# An antibody Fv against the UPF0235 protein E3J40_04600

The target was E3J40_04600, a UPF0235 protein from a Dehalococcoidia bacterium. Its site comprised parts of two helices, their adjoining loops and a charged stretch near the N terminus.

Target: MEKEQVIVWVRVQPNASRNEVLGFKNGVLRVRIAAPPIKGKANQELIQYFSHILGIKKSTLTIAKGTTSKRKALGISGLTPDQVREQLAKLAMPKKGRPPV

Starting Fv: VH: EVQLQESGPSLVKPSQTLSLTCSVTGDSISIKHGSWIRKFPGNKLEYMGYIGVSGNTKYHPSLKSRISITRDTSKNQHYLQLSSVTTEDTATYYCANLNFNYWGEGTLVTVSA VL: DIVLTQSPATLSVTPGDSVSLSCRASQSISSYLHWYQQKSHESPRLLIKYADTRVSGIPSRFSGSGSGTDFTLSINSVETEDFGMYFCQQALSSIQTFGGGTKLEIK

A model of the two together, with the target as the first chain:
Amino acid sequence: MEKEQVIVWVRVQPNASRNEVLGFKNGVLRVRIAAPPIKGKANQELIQYFSHILGIKKSTLTIAKGTTSKRKALGISGLTPDQVREQLAKLAMPKKGRPPV
Amino acid sequence: EVQLQESGPSLVKPSQTLSLTCSVTGDSISIKHGSWIRKFPGNKLEYMGYIGVSGNTKYHPSLKSRISITRDTSKNQHYLQLSSVTTEDTATYYCANLNFNYWGEGTLVTVSA
Amino acid sequence: DIVLTQSPATLSVTPGDSVSLSCRASQSISSYLHWYQQKSHESPRLLIKYADTRVSGIPSRFSGSGSGTDFTLSINSVETEDFGMYFCQQALSSIQTFGGGTKLEIK
Repeated sequence: MEKEQVIVWVRVQPNASRNEVLGFKNGVLRVRIAAPPIKGKANQELIQYFSHILGIKKSTLTIAKGTTSKRKALGISGLTPDQVREQLAKLAMPKKGRPPV
Repeated sequence: EVQLQESGPSLVKPSQTLSLTCSVTGDSISIKHGSWIRKFPGNKLEYMGYIGVSGNTKYHPSLKSRISITRDTSKNQHYLQLSSVTTEDTATYYCANLNFNYWGEGTLVTVSA
Repeated sequence: DIVLTQSPATLSVTPGDSVSLSCRASQSISSYLHWYQQKSHESPRLLIKYADTRVSGIPSRFSGSGSGTDFTLSINSVETEDFGMYFCQQALSSIQTFGGGTKLEIK
């Protein structure tokens, strides 16, 4: 188990039609997850989604806090804090033609 | 297991462009990102830059005007181009993944008139 | 830029000695520091990640400590295969930086 991880606070909206990063609000990354919020399914999908969009193995991702909460601490090892911040900020930017929330 | 291997010329003339290839095997996630590092005579290491999963690049400020890092995920390759080289660019060049737990073997490139 | 200063530049020891190598950061990097060994004609080998976590397969005589700006790599009872270069690397920034290295050589 890695001792130091980059921590990203996320707020998960489960039961979405697709996985999507919506943006930061008050330092918390808002994320839609295409999985129900039961028996760890949303958590498993969150880990798989971030493994894909960050290009790192699932074993380098953990839910450090908030396993049963919409607000979770996502632990990331395998990228530097600044690399994580830059990549997530890019994904969170509003796209042309999509209304902001 | 992820494996990386550098290839390219070992000798380049001043003012030319140095072009190196990093070939990646072992898993498909690793081919989406990569880093380039060089070791100068005298054992100084320099992190040259990287290409991330989305194709975004970031370069060491001292190299910004001369460096390009690109990739071809269908060939499992990352590329380094360094333009307008001088003898001060003589170094052993390494590719690595972003968290540096996998490194290539390194390739010595000499820049000589 | 975050500058890492390693000292001493060279450390001459006899096998069996215990040594400490220093890495000092120009600003706090928390525990985002890695240690590497590099022998002649080899790529760098990761020894310690996140200041104090030994990588699997690295002998227990290697240990790391520190946080913030001051970091130490300790080698308890140096063996002949330990001679070579040691580098620290900060893993906070997008463009990471390395220290100038410490050469560990036989006395």

All structures and binding changes described here were computed, with nothing measured at the bench. Numbering runs sequentially along each chain; binder residues are marked VH or VL, and unmarked ones are the target's.

Initially, CDR-L3 lay along target Thr80 to Glu86, with the other VL loops at Lys3 to Gln5. VH covered target Ile53 to Gly55 and reached across to Glu86 and Lys90. Each mutant was built on the running best.

## CDR-L3 and the VH rim

The first mutant, VL p.Leu92Tyr, gave a predicted gain and became the running best. Tyrosine kept the leucine's backbone hydrogen bonds to target Thr80 and Asp82 and extended its packing from Pro81 onto Asp82. The ring's broader cover of the helix start may have helped. Elsewhere, VL Ser31 gained a hydrogen bond to Glu4, while VH lost some contact with Gly78, Leu79 and Glu86.

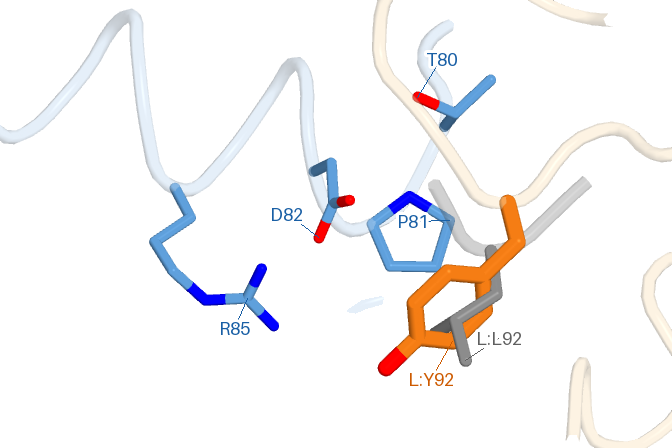
VL p.Leu92Tyr is shown with the old side chain gray, the new one orange, and target Thr80, Pro81, Asp82 and Arg85 blue. In every panel, a dashed line is a polar contact in that particular model; the text goes by what most predictions agree on, which may be fewer bonds.

Combining VH p.Asp27Asn, VH p.Ile29Thr and VL p.Ser93Ile caused a large predicted loss. The original residues had supplied, respectively, a salt bridge to target Lys57, packing against Ile56 and a backbone hydrogen bond to Thr80. Removing the charge may have contributed, but the mutant could not be placed reliably.

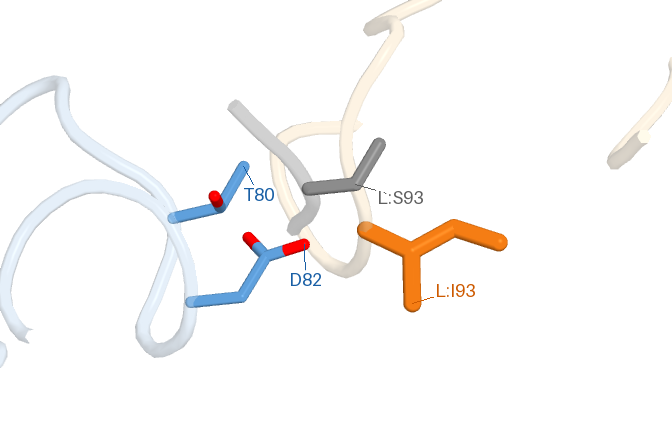
VL p.Ser93Ile is shown beside target Thr80 and Asp82.

VH p.Ser54Lys came out behind in the prediction. The serine had made no consistent target contact and the mutant's pose was uncertain, so contacts offered no explanation.

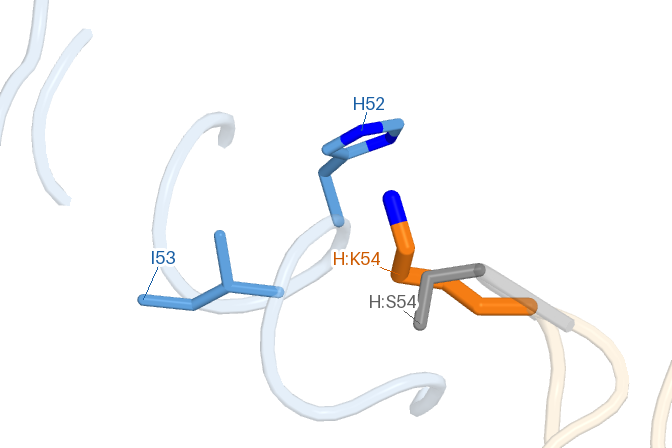
VH p.Ser54Lys appears with target His52 and Ile53.

VH p.Lys32Glu made a poorer predicted binder. This lysine also lacked a steady partner, and without a dependable pose the cost of reversing its charge went unexplained.

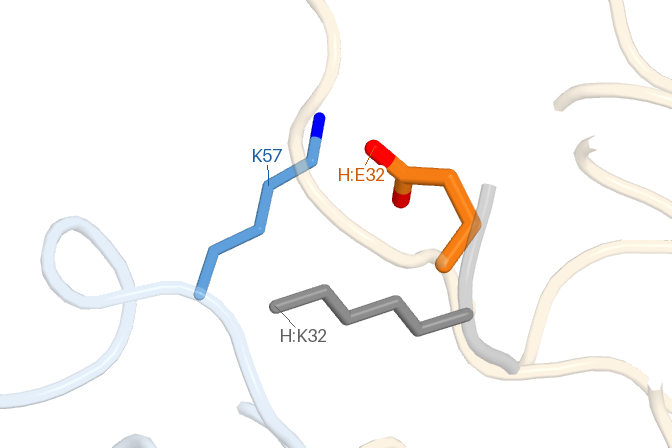
VH p.Lys32Glu is overlaid on the earlier pose near target Lys57.

With VH p.Ile29Gln came a predicted loss. Isoleucine had rested against target Ile56, a hydrophobic contact that a polar amide would probably serve less well, although the new arrangement was unresolved.

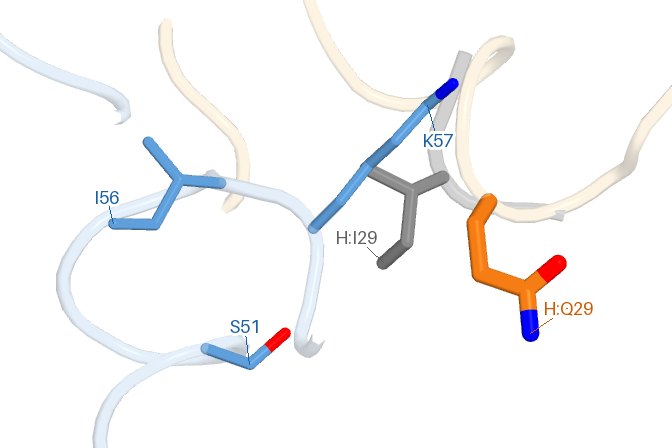
VH p.Ile29Gln is overlaid on the earlier pose beside target Ser51, Ile56 and Lys57.

## The surface between Gly55 and Gln87

Together, VH p.Ile31Ser, VH p.His33Trp and VH p.Asn101Asp produced a large predicted gain, and all were carried forward. Where histidine had only grazed target Gly55, tryptophan packed against Gly55, Leu79 and Gln87 and hydrogen-bonded to the Leu54 backbone. An indole suits such a surface, offering a broad face and an NH donor. VH Val53 and VH Leu98 also regained packing on Ile53 and Leu79, respectively. VH positions 31 and 101 had no steady target contact before or after, making tryptophan the likeliest contributor, though it was never introduced alone.

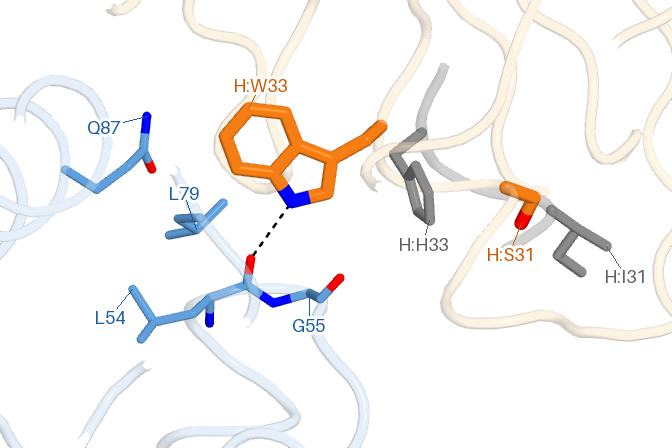
VH p.His33Trp and VH p.Ile31Ser appear with target Leu54, Gly55, Leu79 and Gln87, the old binder overlaid on the new pose.

## Along the Pro81 helix

The pair VL p.Tyr32Ile and VL p.Ser93Gln fell far behind in the prediction. Tyrosine had packed against target Glu4 and Pro81, while the serine backbone bonded to Thr80. No reliable pose emerged, but isoleucine may have been too short to replace the ring.

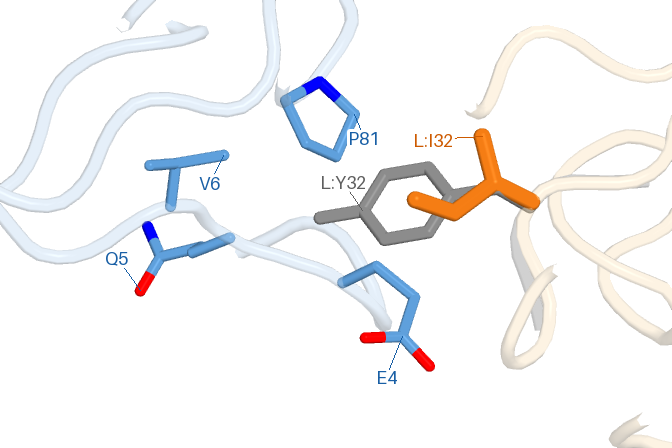
VL p.Tyr32Ile is overlaid on the earlier pose with target Glu4, Gln5, Val6 and Pro81.

VL p.Tyr32Phe with VL p.Ser94Asp was a much poorer predicted binder, its placement uncertain. Phenylalanine retained the ring but lacked the hydroxyl. The serine had hydrogen-bonded to target Glu86 and, through its backbone, to Gln83. Aspartate there would confront one carboxylate with another, a plausible but unisolated cause.

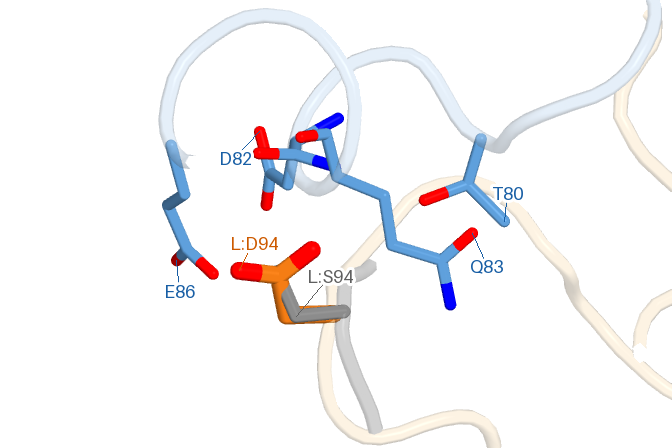
VL p.Ser94Asp is overlaid on the earlier pose with target Thr80, Asp82, Gln83 and Glu86.

VH p.Asn56Asp plus VH p.Leu98Asn came out ahead in the prediction and became the running best. Aspartate kept the hydrogen bond to target Gln87 and turned packing against Lys90 into a salt bridge. VH Asn98 exchanged the leucine's contact with Leu79 for a hydrogen bond to Gln83. Both matched the helix's polar face, and either could have driven the gain, which came despite lost VL bonds to Glu2 and Glu4.

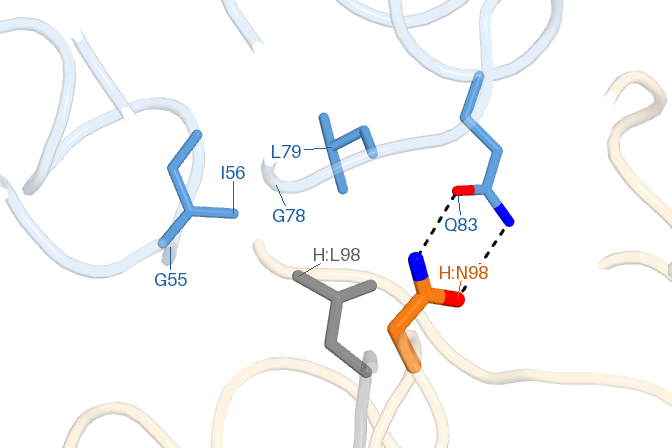
VH p.Leu98Asn is shown among target Gly55, Ile56, Gly78, Leu79 and Gln83.

For VH p.Val53Ala, VL p.Tyr32Leu and VL p.Ser94Asp together, the predicted loss was large. Valine had covered target Ile53 to Gly55, tyrosine had touched Pro81, and serine had bonded to Gln83 and Glu86. Reduced packing and repulsion from Glu86 were both possible, with no trustworthy pose to distinguish them.

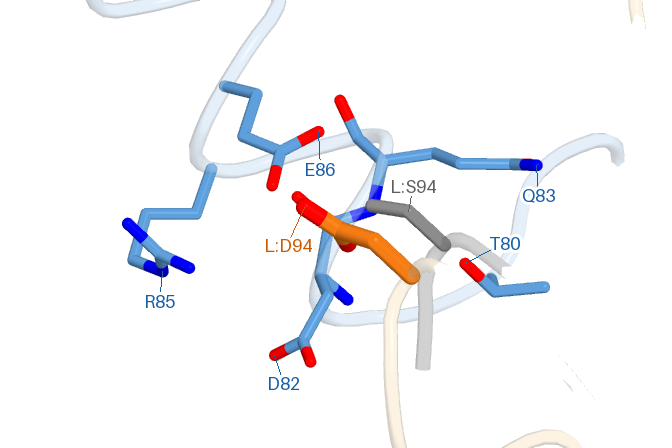
VL p.Ser94Asp is superposed on the earlier pose near target Asp82, Gln83, Arg85 and Glu86.

## The Gly55 loop and the VL contacts

VH p.Lys32Glu, now made on the updated running best, again gave a predicted loss. Lysine's packing against target Gly55 gave way to a glutamate salt bridge with Lys57. However, VH Ile29 lost Ile56 and Lys57, and VH Val53 lost Leu54, suggesting that the charge pair did not repay the packing given up.

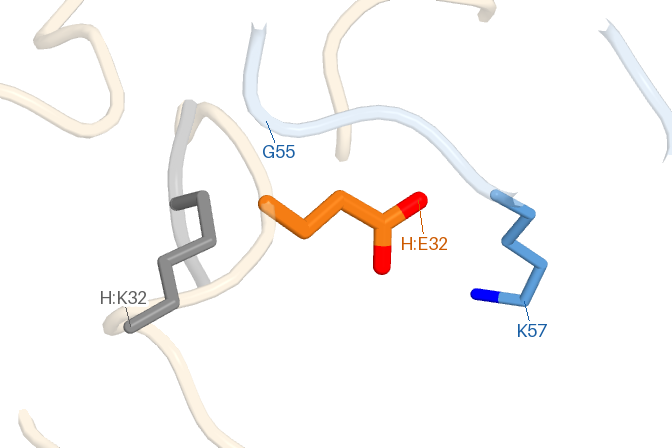
VH p.Lys32Glu is shown with target Gly55 and Lys57.

Combining VH p.Lys32Glu with VH p.Val53Gly and VL p.Tyr50Pro left the prediction about level, and the running best stood. Glutamate again paired with target Lys57, glycine gave up most of the valine's packing, and proline kept Glu4 but lost the hydrogen bond to Ser77. New backbone hydrogen bonds from CDR-H1 to Gly55 and Lys57 may have compensated.

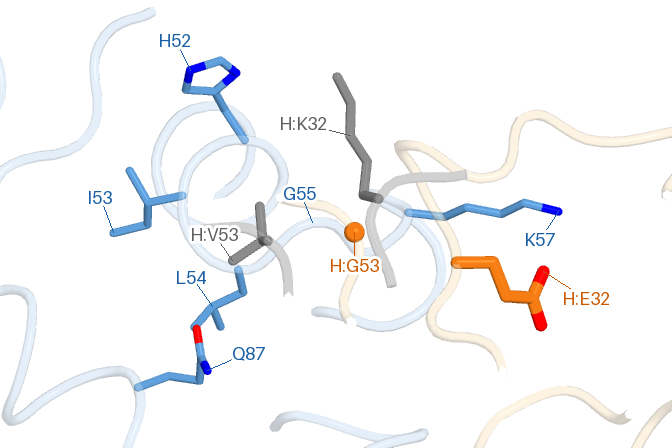
VH p.Val53Gly and VH p.Lys32Glu appear with target His52 to Gly55, Lys57 and Gln87.

The mutant carrying VH p.Ile29Leu, VL p.Tyr32Leu and VL p.Ala91Gly finished far behind in the prediction. Isoleucine had lain along target Gly55 to Lys57, tyrosine had met Pro81, and alanine had only brushed Thr80 and Pro81. The pose was unresolved, but replacement of VL Tyr32 was a recurring suspect.

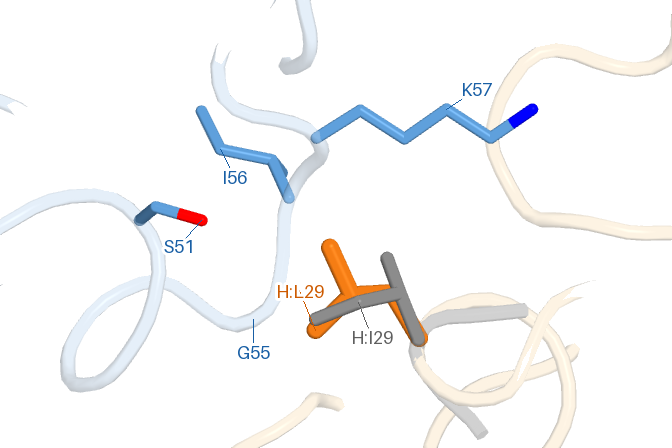
VH p.Ile29Leu is overlaid on the earlier pose beside target Ser51 and Gly55 to Lys57.

## Around Leu54 and Leu79

VH p.Ser30Ala, VH p.Trp33Phe and VL p.Gln96Arg yielded a poorer predicted binder. Alanine lost a marginal contact with target Lys57, and arginine packed against Thr80 as glutamine had. Phenylalanine retained Leu79 and Gln87 but lost Gly55, Gln83 and the Leu54 hydrogen bond. Its smaller ring, lacking a donor, probably contributed to the loss.

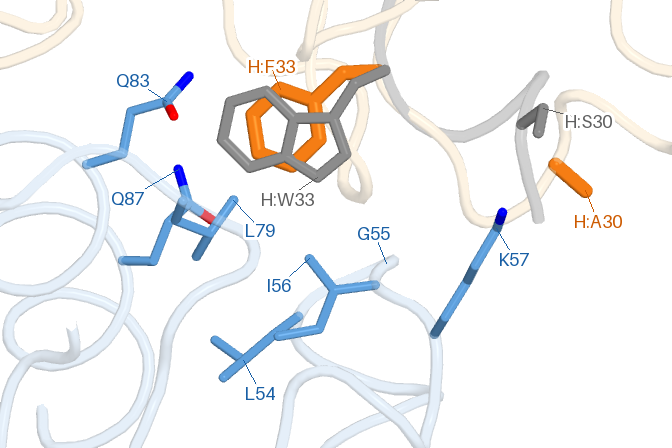
VH p.Trp33Phe and VH p.Ser30Ala appear with target Leu54 to Lys57, Leu79, Gln83 and Gln87.

VH p.Trp33Asn with VL p.Tyr50His and VL p.Ala91Thr brought a large predicted loss and no credible pose. Asparagine could hardly span the indole's footprint across target Gly55, Leu79 and the helix. Still, the tyrosine's contacts with Glu4 and Ser77 were also at stake, and threonine added bulk near Thr80 and Pro81.

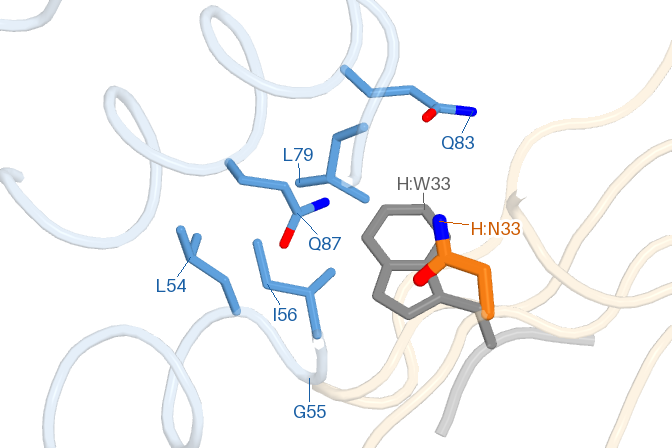
VH p.Trp33Asn is overlaid on the earlier pose with target Leu54, Gly55, Leu79, Gln83 and Gln87.

## The whole interface

The overall best, a far better predicted binder than the start, carried VL p.Leu92Tyr and the VH mutations p.Ile31Ser, p.His33Trp, p.Asn56Asp, p.Leu98Asn and p.Asn101Asp.

Final Fv: VH: EVQLQESGPSLVKPSQTLSLTCSVTGDSISSKWGSWIRKFPGNKLEYMGYIGVSGDTKYHPSLKSRISITRDTSKNQHYLQLSSVTTEDTATYYCANNNFDYWGEGTLVTVSA VL: DIVLTQSPATLSVTPGDSVSLSCRASQSISSYLHWYQQKSHESPRLLIKYADTRVSGIPSRFSGSGSGTDFTLSINSVETEDFGMYFCQQAYSSIQTFGGGTKLEIK

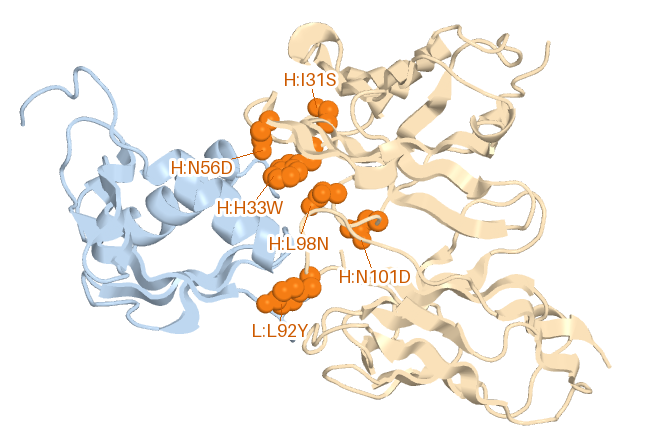
The final complex is shown with the target pale blue, the binder pale orange and side chains differing from the start as orange spheres.

The predictions favored a large aromatic donor, VH Trp33, between target Gly55 and Leu79, with hydrophobic VH Ile29 and VH Val53 along the Gly55 loop. They favored VL Tyr32 and VL Tyr92 against Pro81, beside the CDR-L3 backbone hydrogen bonds. Along the helix, the preferred design offered complementary polar groups: VH Asn98 for Gln83, VL Ser94 and VH Lys58 for Glu86, and VH Asp56 for Gln87 and Lys90.

Single mutations argued against VH Gln29, VH Lys54 and an unaccompanied VH Glu32, even when it made a salt bridge. On the weaker evidence of combined mutations, the predictions also disfavored shrinking VH Trp33, replacing VL Tyr32, or putting an acid at VL position 94 beside target Glu86.